The target, a bacterial PolC-type DNA polymerase III, poses a problem of mixed chemistry. Its binding site sets aromatic and aliphatic side chains among arginines, a lysine and histidines, so a binder must cover greasy surface while accommodating the charged and polar groups beside it.

Target sequence: MNDTFVAIDFETADRYRDSACALAMVRVESGRIVHTEHRLIKPPRKSFEFTYIHNITWDMVASEPDFQELWPSMKNMLSGAGFIAAHNASFDRSVLNACCGKSDIKPPSIPFECTVALARKRWKLYPTKLPDVCRYLDIPLNHHEALSDAIACAKIVIAASGNVV

The starting binder has 87 residues: NEEEEEERRRLLRELKRILRRYMRRLRRGEDEDEVFEDFARSLRRIPELDDDDIYYFIIQIAGPEEDMEEAFDEEKDDFMDYLGYPR

The predicted pose of the binder on its target:
């Protein structure tokens, strides 16, 4: 079993899937967090509809690289990883695919693993929102911060494999 | 139990009704920003949804330009499980 994975979390600026404005990545090797990245992204439109959730504004991202400029460096985090983990993985997969499609970039071919599904299978947790799982596992969480959410996601996978978080 | 199943069905019907109204107003050519704001407001009135749930619903279910009703049918069980209303 490949014991290397990367947990991710996206934040989006507006109602469209290509509007990523933040990405965090947490690389785990052999049950240990070995590297983290957290980057702001300039989305394709200035309109922000979800600042009340994630506290990101246009002014914070206006001078940042866009997804096309940023992705080649960030995708190096995925080198040799067996899977990408995300809480509600279909959300993050859809955002990644839309951003890659808009940028004419081939998305990664490695599979996504959903920590909602994992937590349900492993601990029978219902509801299974990120704060609920973190409370159950005693994982610290600053919910709505991409890096904190991605670290929590990584720790859920580590805990599910029987390792100490 | 029957009470939880009734709650699940009621919530799904409400979500689908709100989504269908959003679709109809867009198809009629009403102002897209105004229609979206009213759609989001309708979701915020649902006491079972917090801001993260609404965010997910908007992006994942209401985001496809083609057929939001098809996206709803594909995603609804996973969404309801996430909310704590498993089948």
């Amino acid at each position: 079993m490949n014991d290397t994975f990367v947990a991710i979390d996206f934040e989006t600026a507006d109602r469209y899937r290509d509007s990523a404005c933040a990405l965090a990545m947490v690389r785990v090797e052999s049950g240990r967090i070995v590297h983290t990245e957290h980057r702001l992204i300039k989305p394709p439109r200035k309109s922000f509809e979800f600042t009340y959730i994630h506290n990101i504004t246009w002014d914070m991202v206006a001078s940042e690289p866009d997804f096309q400029e940023l992705w080649p460096s960030m995708k190096n985090m995925l080198s040799g990883a067996g899977f990408i983990a995300a809480h509600n993985a279909s959300f993050d997969r859809s955002v990644l695919n839309a951003c890659c499609g808009k940028s004419d970039i081939k998305p990664p071919s490695i599979p996504f693993e959903c920590t909602v599904a994992l937590a349900r299978k492993r601990w029978k947790l219902y509801p299974t929102k990120l704060p609920d799982v973190c409370r159950y596992l005693d994982i610290p969480l600053n919910h709505h911060e991409a890096l904190s959410d991605a670290i929590a996601c990584a720790k859920i996978v580590i805990a599910a494999s029987g390792n100490v978080v | 139990n029957e009470e939880e199943e009734e709650e699940r069905r009621r919530l799904l019907r409400e979500l689908k009704r709100i989504l269908r109204r959003y679709m109809r107003r867009l198809r009629r050519g009403e102002d897209e920003d105004e229609v979206f704001e009213d759609f989001a407001r309708s979701l915020r009135r649902i006491p079972e949804l917090d801001d993260d749930d609404i965010y997910y619903f908007i992006i994942q279910i209401a985001g496809p330009e083609e057929d939001m009703e098809e996206a709803f049918d594909e995603e609804k069980d996973d969404f309801m499980d996430y909310l704590g209303y498993p089948r």

Its third helix lies across the site, with the second and fourth helices and nearby loops adding contacts. Each mutant is made from, and compared with, the best design so far, called the parent. However plausible they look, all structures and binding effects here are computed, not measured.

## Mutant 1: Asp53→Lys

With Asp53→Lys, the binder ends up binding about as well as before in the prediction. Asp53, on helix 3, forms a salt bridge with the target's Lys129, whereas the lysine finds no lasting partner. The binder's neighbouring Asp52 takes up a bridge to Lys129, which may compensate. The parent stays.

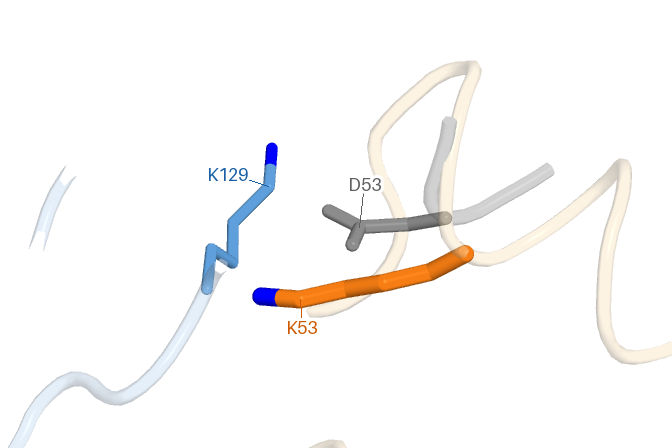
Asp53→Lys beside the target's Lys129, with the old side chain in gray, the new one in orange and target residues in blue. Here and below, any dashes link polar atoms that lie close in one sampled model; the description keeps to bonds found in a majority of the models.

## Mutant 2: Ile58→Tyr + Gln60→Ser

Modelling places Ile58→Tyr + Gln60→Ser below the parent. Both positions lie on helix 3. Ile58 rests against the target's Arg15 and Phe50, while tyrosine keeps only Arg15. Serine lacks the reach of glutamine and gives up hydrogen bonds to the target's Arg17 and Ser94, merely grazing Asn88. Either substitution could be responsible, and both are dropped.

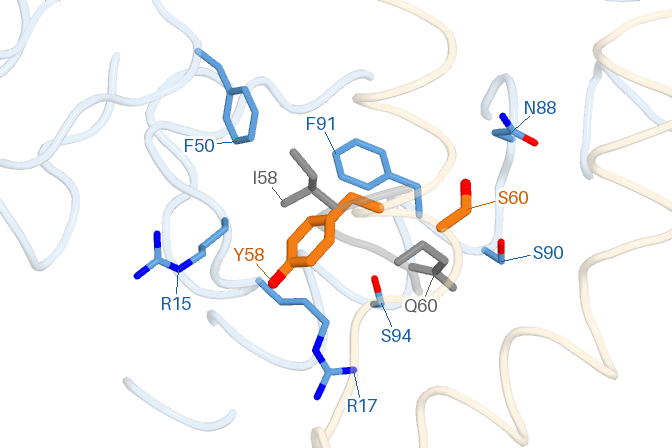
Ile58→Tyr + Gln60→Ser near the target's Arg15, Arg17, Phe50, Asn88 and Ser94.

## Mutant 3: Ile58→Met

With Ile58→Met, the binder is expected to bind about as tightly as the parent. Methionine leaves the target's Arg15 and only brushes its Phe50 and Tyr52, but the binder's Phe36 now meets Phe50. Isoleucine's packing therefore seems replaceable, perhaps because a neighbour can cover the same surface. Ile58 is retained.

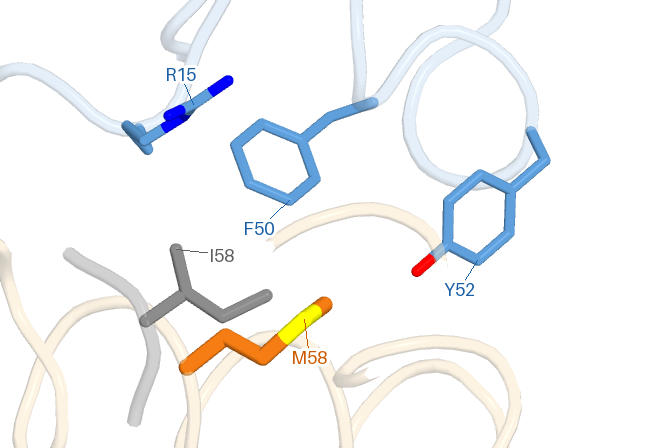
Ile58→Met with the target's Arg15, Phe50 and Tyr52.

## Mutant 4: Leu83→Ile

For the Leu83→Ile variant, predicted binding is essentially unchanged. Leu83, on helix 4, makes only glancing contact with the target's Pro127 and Lys129, and isoleucine just grazes Lys129. Exchanging similar side chains at the fringe presumably alters little, and the parent stands.

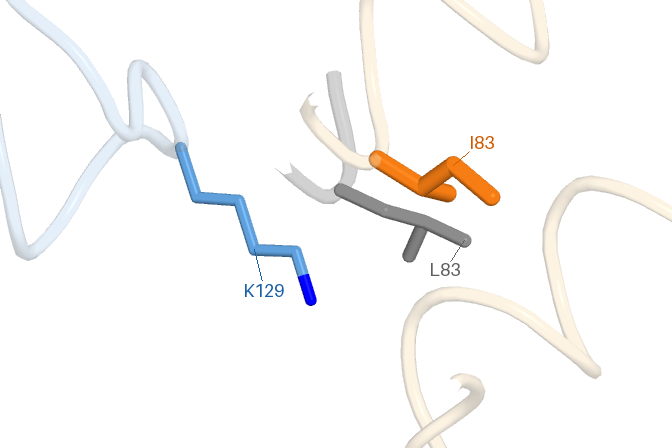
Leu83→Ile next to the target's Lys129.

## Mutant 5: Asp33→Arg

The Asp33→Arg change is computed to be neutral for binding. It breaks a salt bridge from helix 2 to the target's Arg15, and the new arginine makes no sustained contact. The binder's Glu32 pairs with Arg15 instead, suggesting that adjacent acids can stand in for each other. The substitution is not kept.

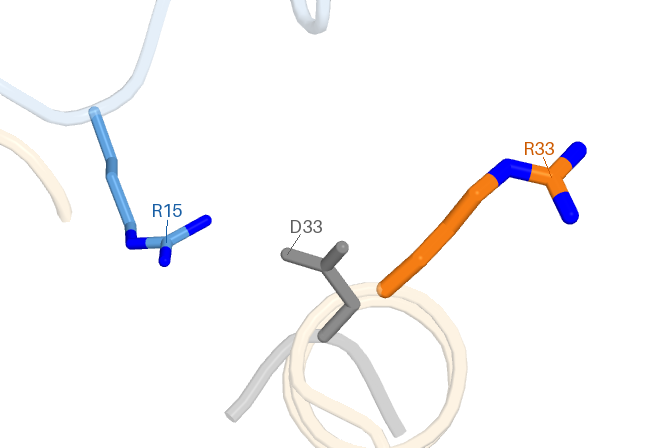
Asp33→Arg near the target's Arg15.

## Mutant 6: Phe36→Glu + Tyr55→Phe

With Phe36→Glu + Tyr55→Phe, the binder ends up binding far worse in the model. On helix 2, Phe36 lies against the target's Arg15 and Glu49. Glutamate bridges to Arg15, but Asp33 of the binder loses its own bridge, and the new charge sits close to the like charge of Glu49.

On helix 3, phenylalanine preserves Tyr55's packing with the target's Phe50, Ile53 and Phe91 but has no hydroxyl to hydrogen-bond with Thr12. Repulsion and the lost bonds are both plausible causes, and this pair cannot separate them. Both are discarded.

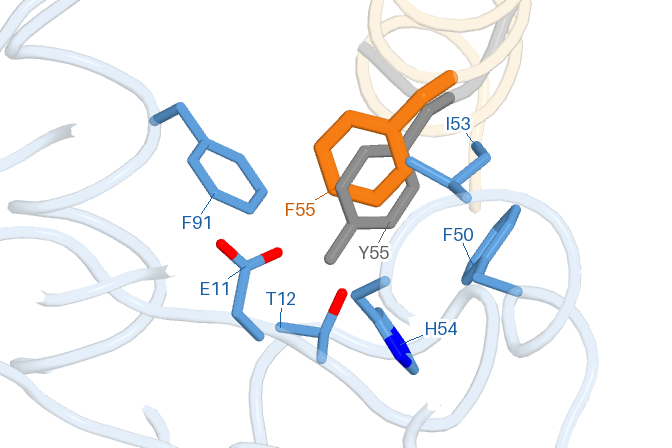
Tyr55→Phe among the target's Thr12, Phe50, Ile53 and Phe91.

## Mutant 7: Asp53→Leu

The calculation puts Asp53→Leu below the parent. Leucine leans on the target's Lys129 without pairing with its charge, and the binder's Tyr56 and Gln60 lose contacts with the target's Phe91 and Arg17, respectively. Since lysine is tolerated here, losing the aspartate's salt bridge cannot be the whole explanation. The position may prefer a polar side chain, and Asp53 stays.

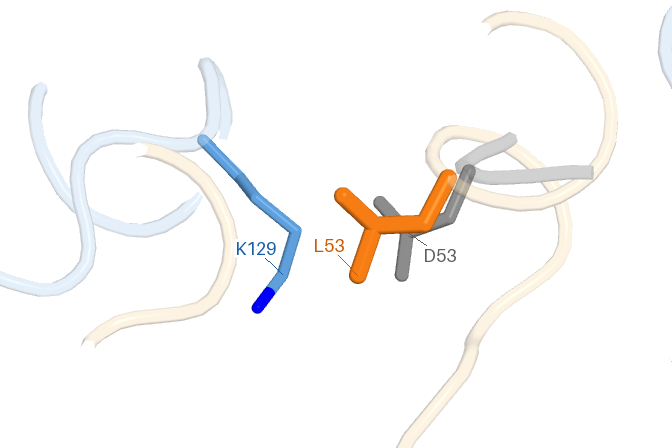
Asp53→Leu beside the target's Lys129.

## Mutant 8: Asp52→Thr

With Asp52→Thr, the binder is expected to bind much more tightly. Early in helix 3, Asp52 touches and hydrogen-bonds with the target's His143 and His144, while threonine keeps only His144. Elsewhere, the binder's Gln60 gains contacts with the target's Asn88 and Phe91, as its Tyr56 loses those with Asn88 and Ser90.

These exchanges do not readily explain so large a gain. One possibility is that a neutral hydroxyl costs less to strip of water than a carboxylate. This mutant becomes the parent.

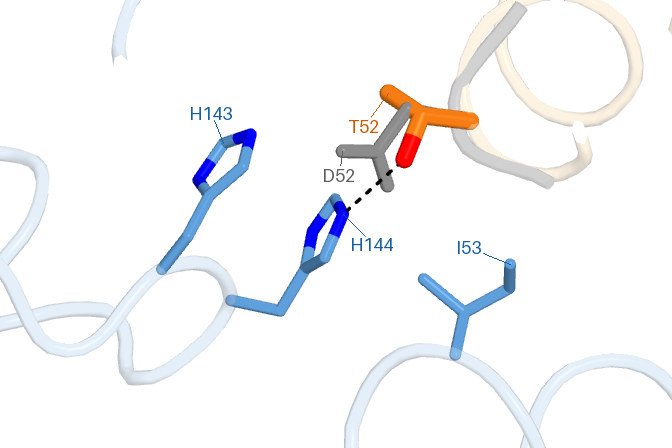
Asp52→Thr with the target's His143 and His144.

## Mutant 9: Phe36→Tyr + Ala71→Lys

For the Phe36→Tyr + Ala71→Lys variant, binding probably persists unchanged. Tyrosine covers the target's Arg15 and Glu49 just as phenylalanine does. On helix 4, alanine scarcely reaches the target's Arg17, and lysine only skims Arg17 and Ser94. With a ring conserved and the other site peripheral, a small effect makes sense. Neither is carried forward.

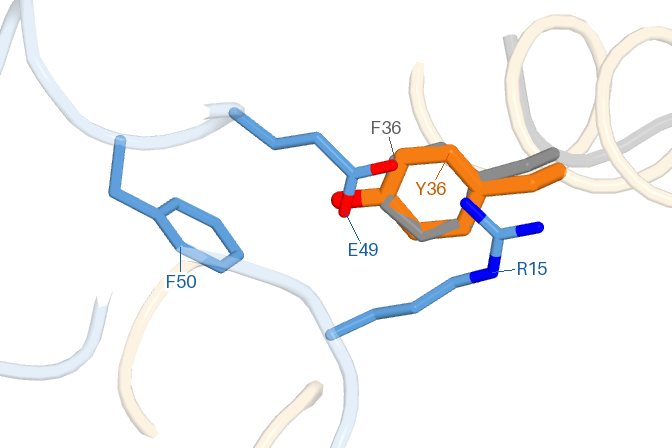
Phe36→Tyr near the target's Arg15, Glu49 and Phe50.

## Mutant 10: Tyr56→Arg + Asp81→Lys

The Tyr56→Arg + Asp81→Lys change hurts predicted binding. On helix 3, arginine maintains Tyr56's contact with the target's Phe91 and adds a hydrogen bond to the His87 backbone. On helix 4, lysine keeps a backbone hydrogen bond with the target's Arg120 but forfeits Asp81's salt bridge to it. Extra positive charge may suit this arginine-rich surface poorly, though neither substitution is tested alone. The parent is kept.

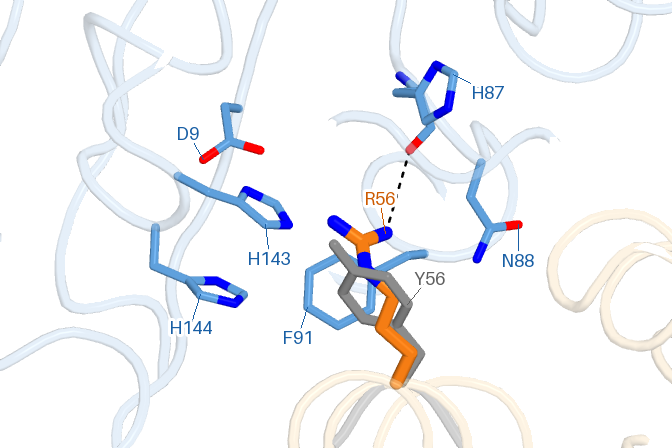
Tyr56→Arg among the target's His87, Asn88 and Phe91.

## Mutant 11: Ile59→Thr

As for Ile59→Thr, the modelled binder ends up binding far worse. Ile59, on helix 3, nestles against the target's Arg15, Arg17 and Phe91. Threonine retains Phe91 and a backbone hydrogen bond with Arg17, but no longer packs against either arginine. Arginine has a hydrocarbon stem as well as a charged tip, and a polar hydroxyl probably fits badly among these stems and an aromatic ring. The substitution is rejected.

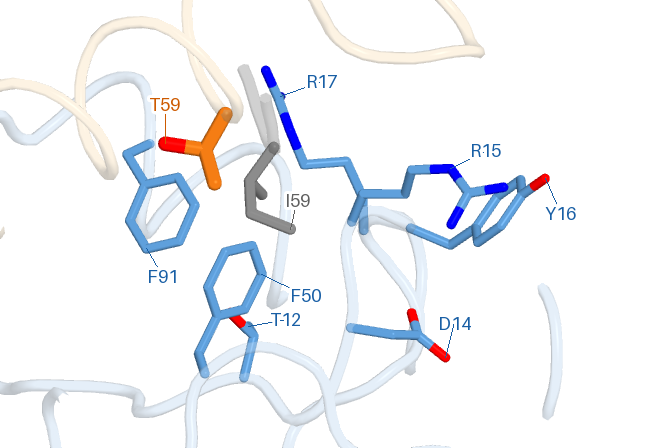
Ile59→Thr with the target's Arg15, Arg17, Phe50 and Phe91.

## Mutant 12: Ile59→Val + Ala62→His

The prediction places Ile59→Val + Ala62→His above the parent. Valine gives up the target's Arg15 and the backbone bond with Arg17, but fits against Thr12, Arg17, Phe50 and Phe91. It is nearly the same shape as threonine, which suggests that polarity, more than size, troubles the previous mutant.

In the loop after helix 3, Ala62 has no regular target contact. Histidine lies against the target's Arg15 and Tyr16 and forms a backbone-to-backbone hydrogen bond with Arg17. The credit cannot be divided, and both substitutions enter the new parent.

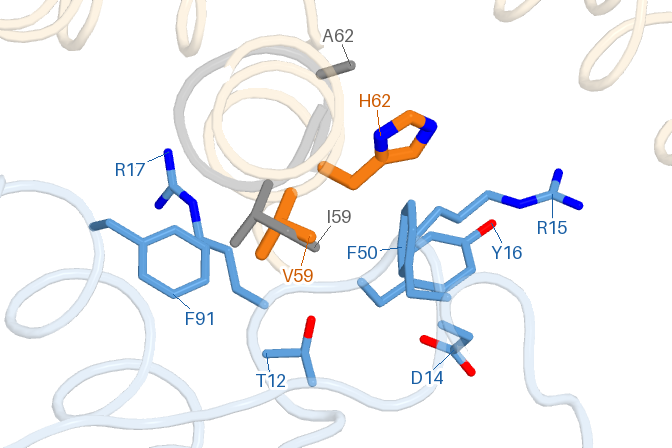
Ile59→Val + Ala62→His with the target's Thr12, Arg15, Tyr16, Arg17, Phe50 and Phe91.

## Mutant 13: Glu75→Arg

With Glu75→Arg, the binder is expected to bind just as tightly. Glu75, on helix 4, has a salt bridge to the target's Arg17 and a hydrogen bond to Ser90. Arginine loses both and brings a like charge near Arg17. The contacts do not explain why this costs so little. The parent is unchanged.

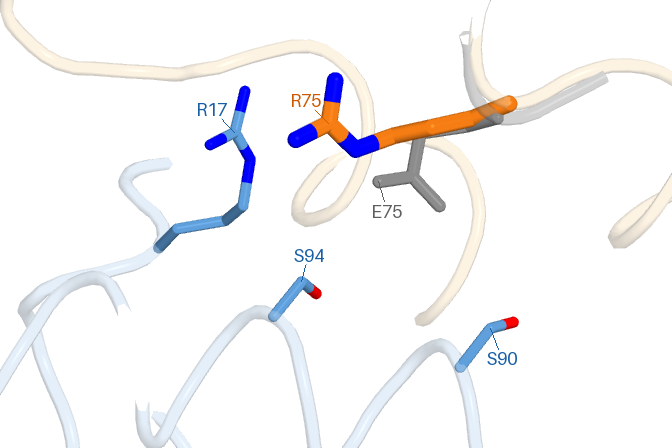
Glu75→Arg near the target's Arg17 and Ser90.

## Mutant 14: Gln60→Met

For the Gln60→Met variant, binding probably stays much the same. Methionine keeps the backbone hydrogen bond with the target's Arg17, while losing glutamine's bond to Ser90 and its packing against Phe91. Those side-chain contacts appear dispensable in this parent. Serine in mutant 2 also loses the backbone bond, though a second substitution clouds that comparison. Gln60 is retained.

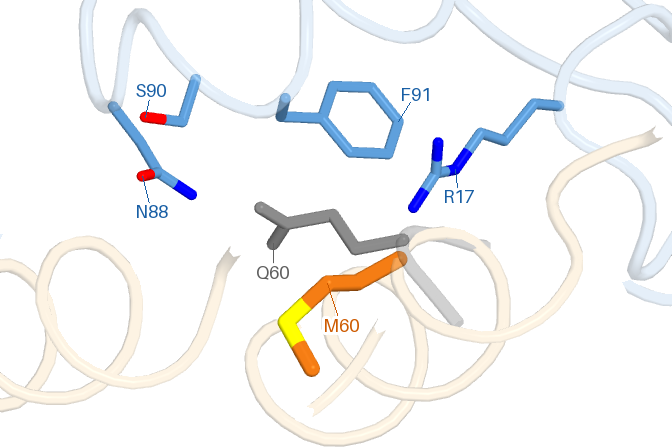
Gln60→Met with the target's Arg17, Ser90 and Phe91.

## Mutant 15: Met68→Ser + Glu75→Arg

The Met68→Ser + Glu75→Arg change is predicted to be neutral. Neither residue at position 68, on helix 4, engages the target consistently. Arg75 again loses the glutamate's polar contacts and sits near the target's Arg17, this time resting against it. The result agrees with mutant 13, and neither substitution is adopted.

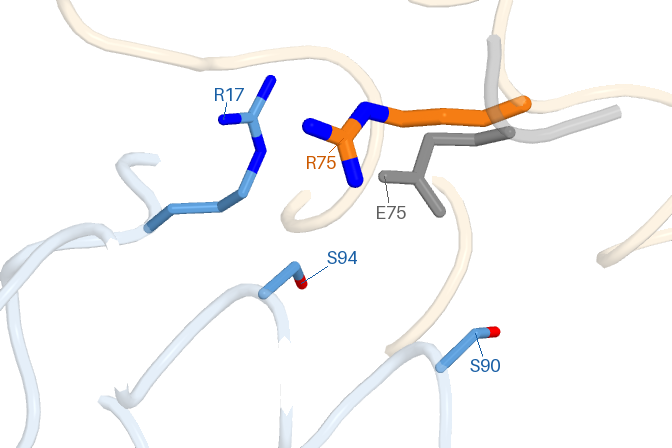
Glu75→Arg beside the target's Arg17, Ser90 and Ser94.

## Mutant 16: Tyr55→Lys + His62→Ala

With Tyr55→Lys + His62→Ala, the binder ends up with far weaker computed binding. Tyr55 hydrogen-bonds with the target's Glu11 and Thr12 and packs against Phe50, Ile53 and His144. Lysine forms a salt bridge to Glu11 and keeps Phe50 and Ile53, but loses Thr12 and His144. Alanine gives up all of His62's contacts with the target's Arg15, Tyr16 and Arg17. The new bridge apparently cannot offset these losses, whose shares are unknown. The parent stands.

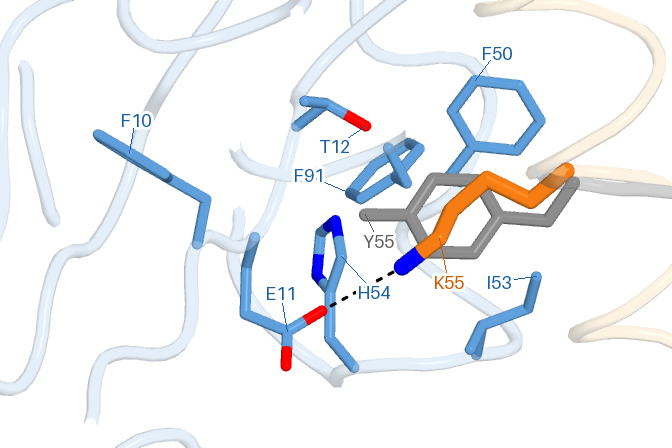
Tyr55→Lys among the target's Glu11, Thr12, Phe50 and Ile53.

## The resulting design

The best design is mutant 12, which carries Asp52→Thr + Ile59→Val + Ala62→His. It is predicted to bind far better than the starting binder, and its interface is modelled with confidence.

Final sequence: NEEEEEERRRLLRELKRILRRYMRRLRRGEDEDEVFEDFARSLRRIPELDDTDIYYFIVQIHGPEEDMEEAFDEEKDDFMDYLGYPR

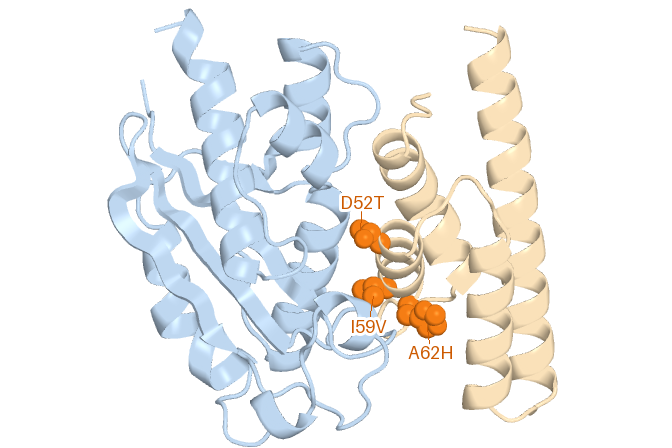
The whole final complex, with the target in pale blue, the binder in pale orange and the side chains that differ from the start as orange spheres.

## What this target wants

The predictions favor an interface carried by helix 3 and the loop after it. The clearest evidence, from single substitutions, supports threonine over aspartate at binder position 52, beside the target's His144, and a nonpolar branched side chain at 59, against the target's Arg17 and Phe91. Valine there works well together with His62, which covers the target's Arg15 and Tyr16. Tyrosine seems preferred at 55, where it combines packing with hydrogen bonds to the target's Thr12, although both mutants that replace it carry another substitution.

Binder position 36 accepts either phenylalanine or tyrosine. The salt bridges from positions 33, 53 and 75 each appear expendable, since a charge reversal at any one leaves predicted binding about level.

The predictions argue against threonine at binder position 59 and leucine at 53. On the weaker evidence of paired substitutions, they also discourage an acid at 36 near the target's Glu49, tyrosine at 58 with serine at 60, and positive charges at 56 and 81 together.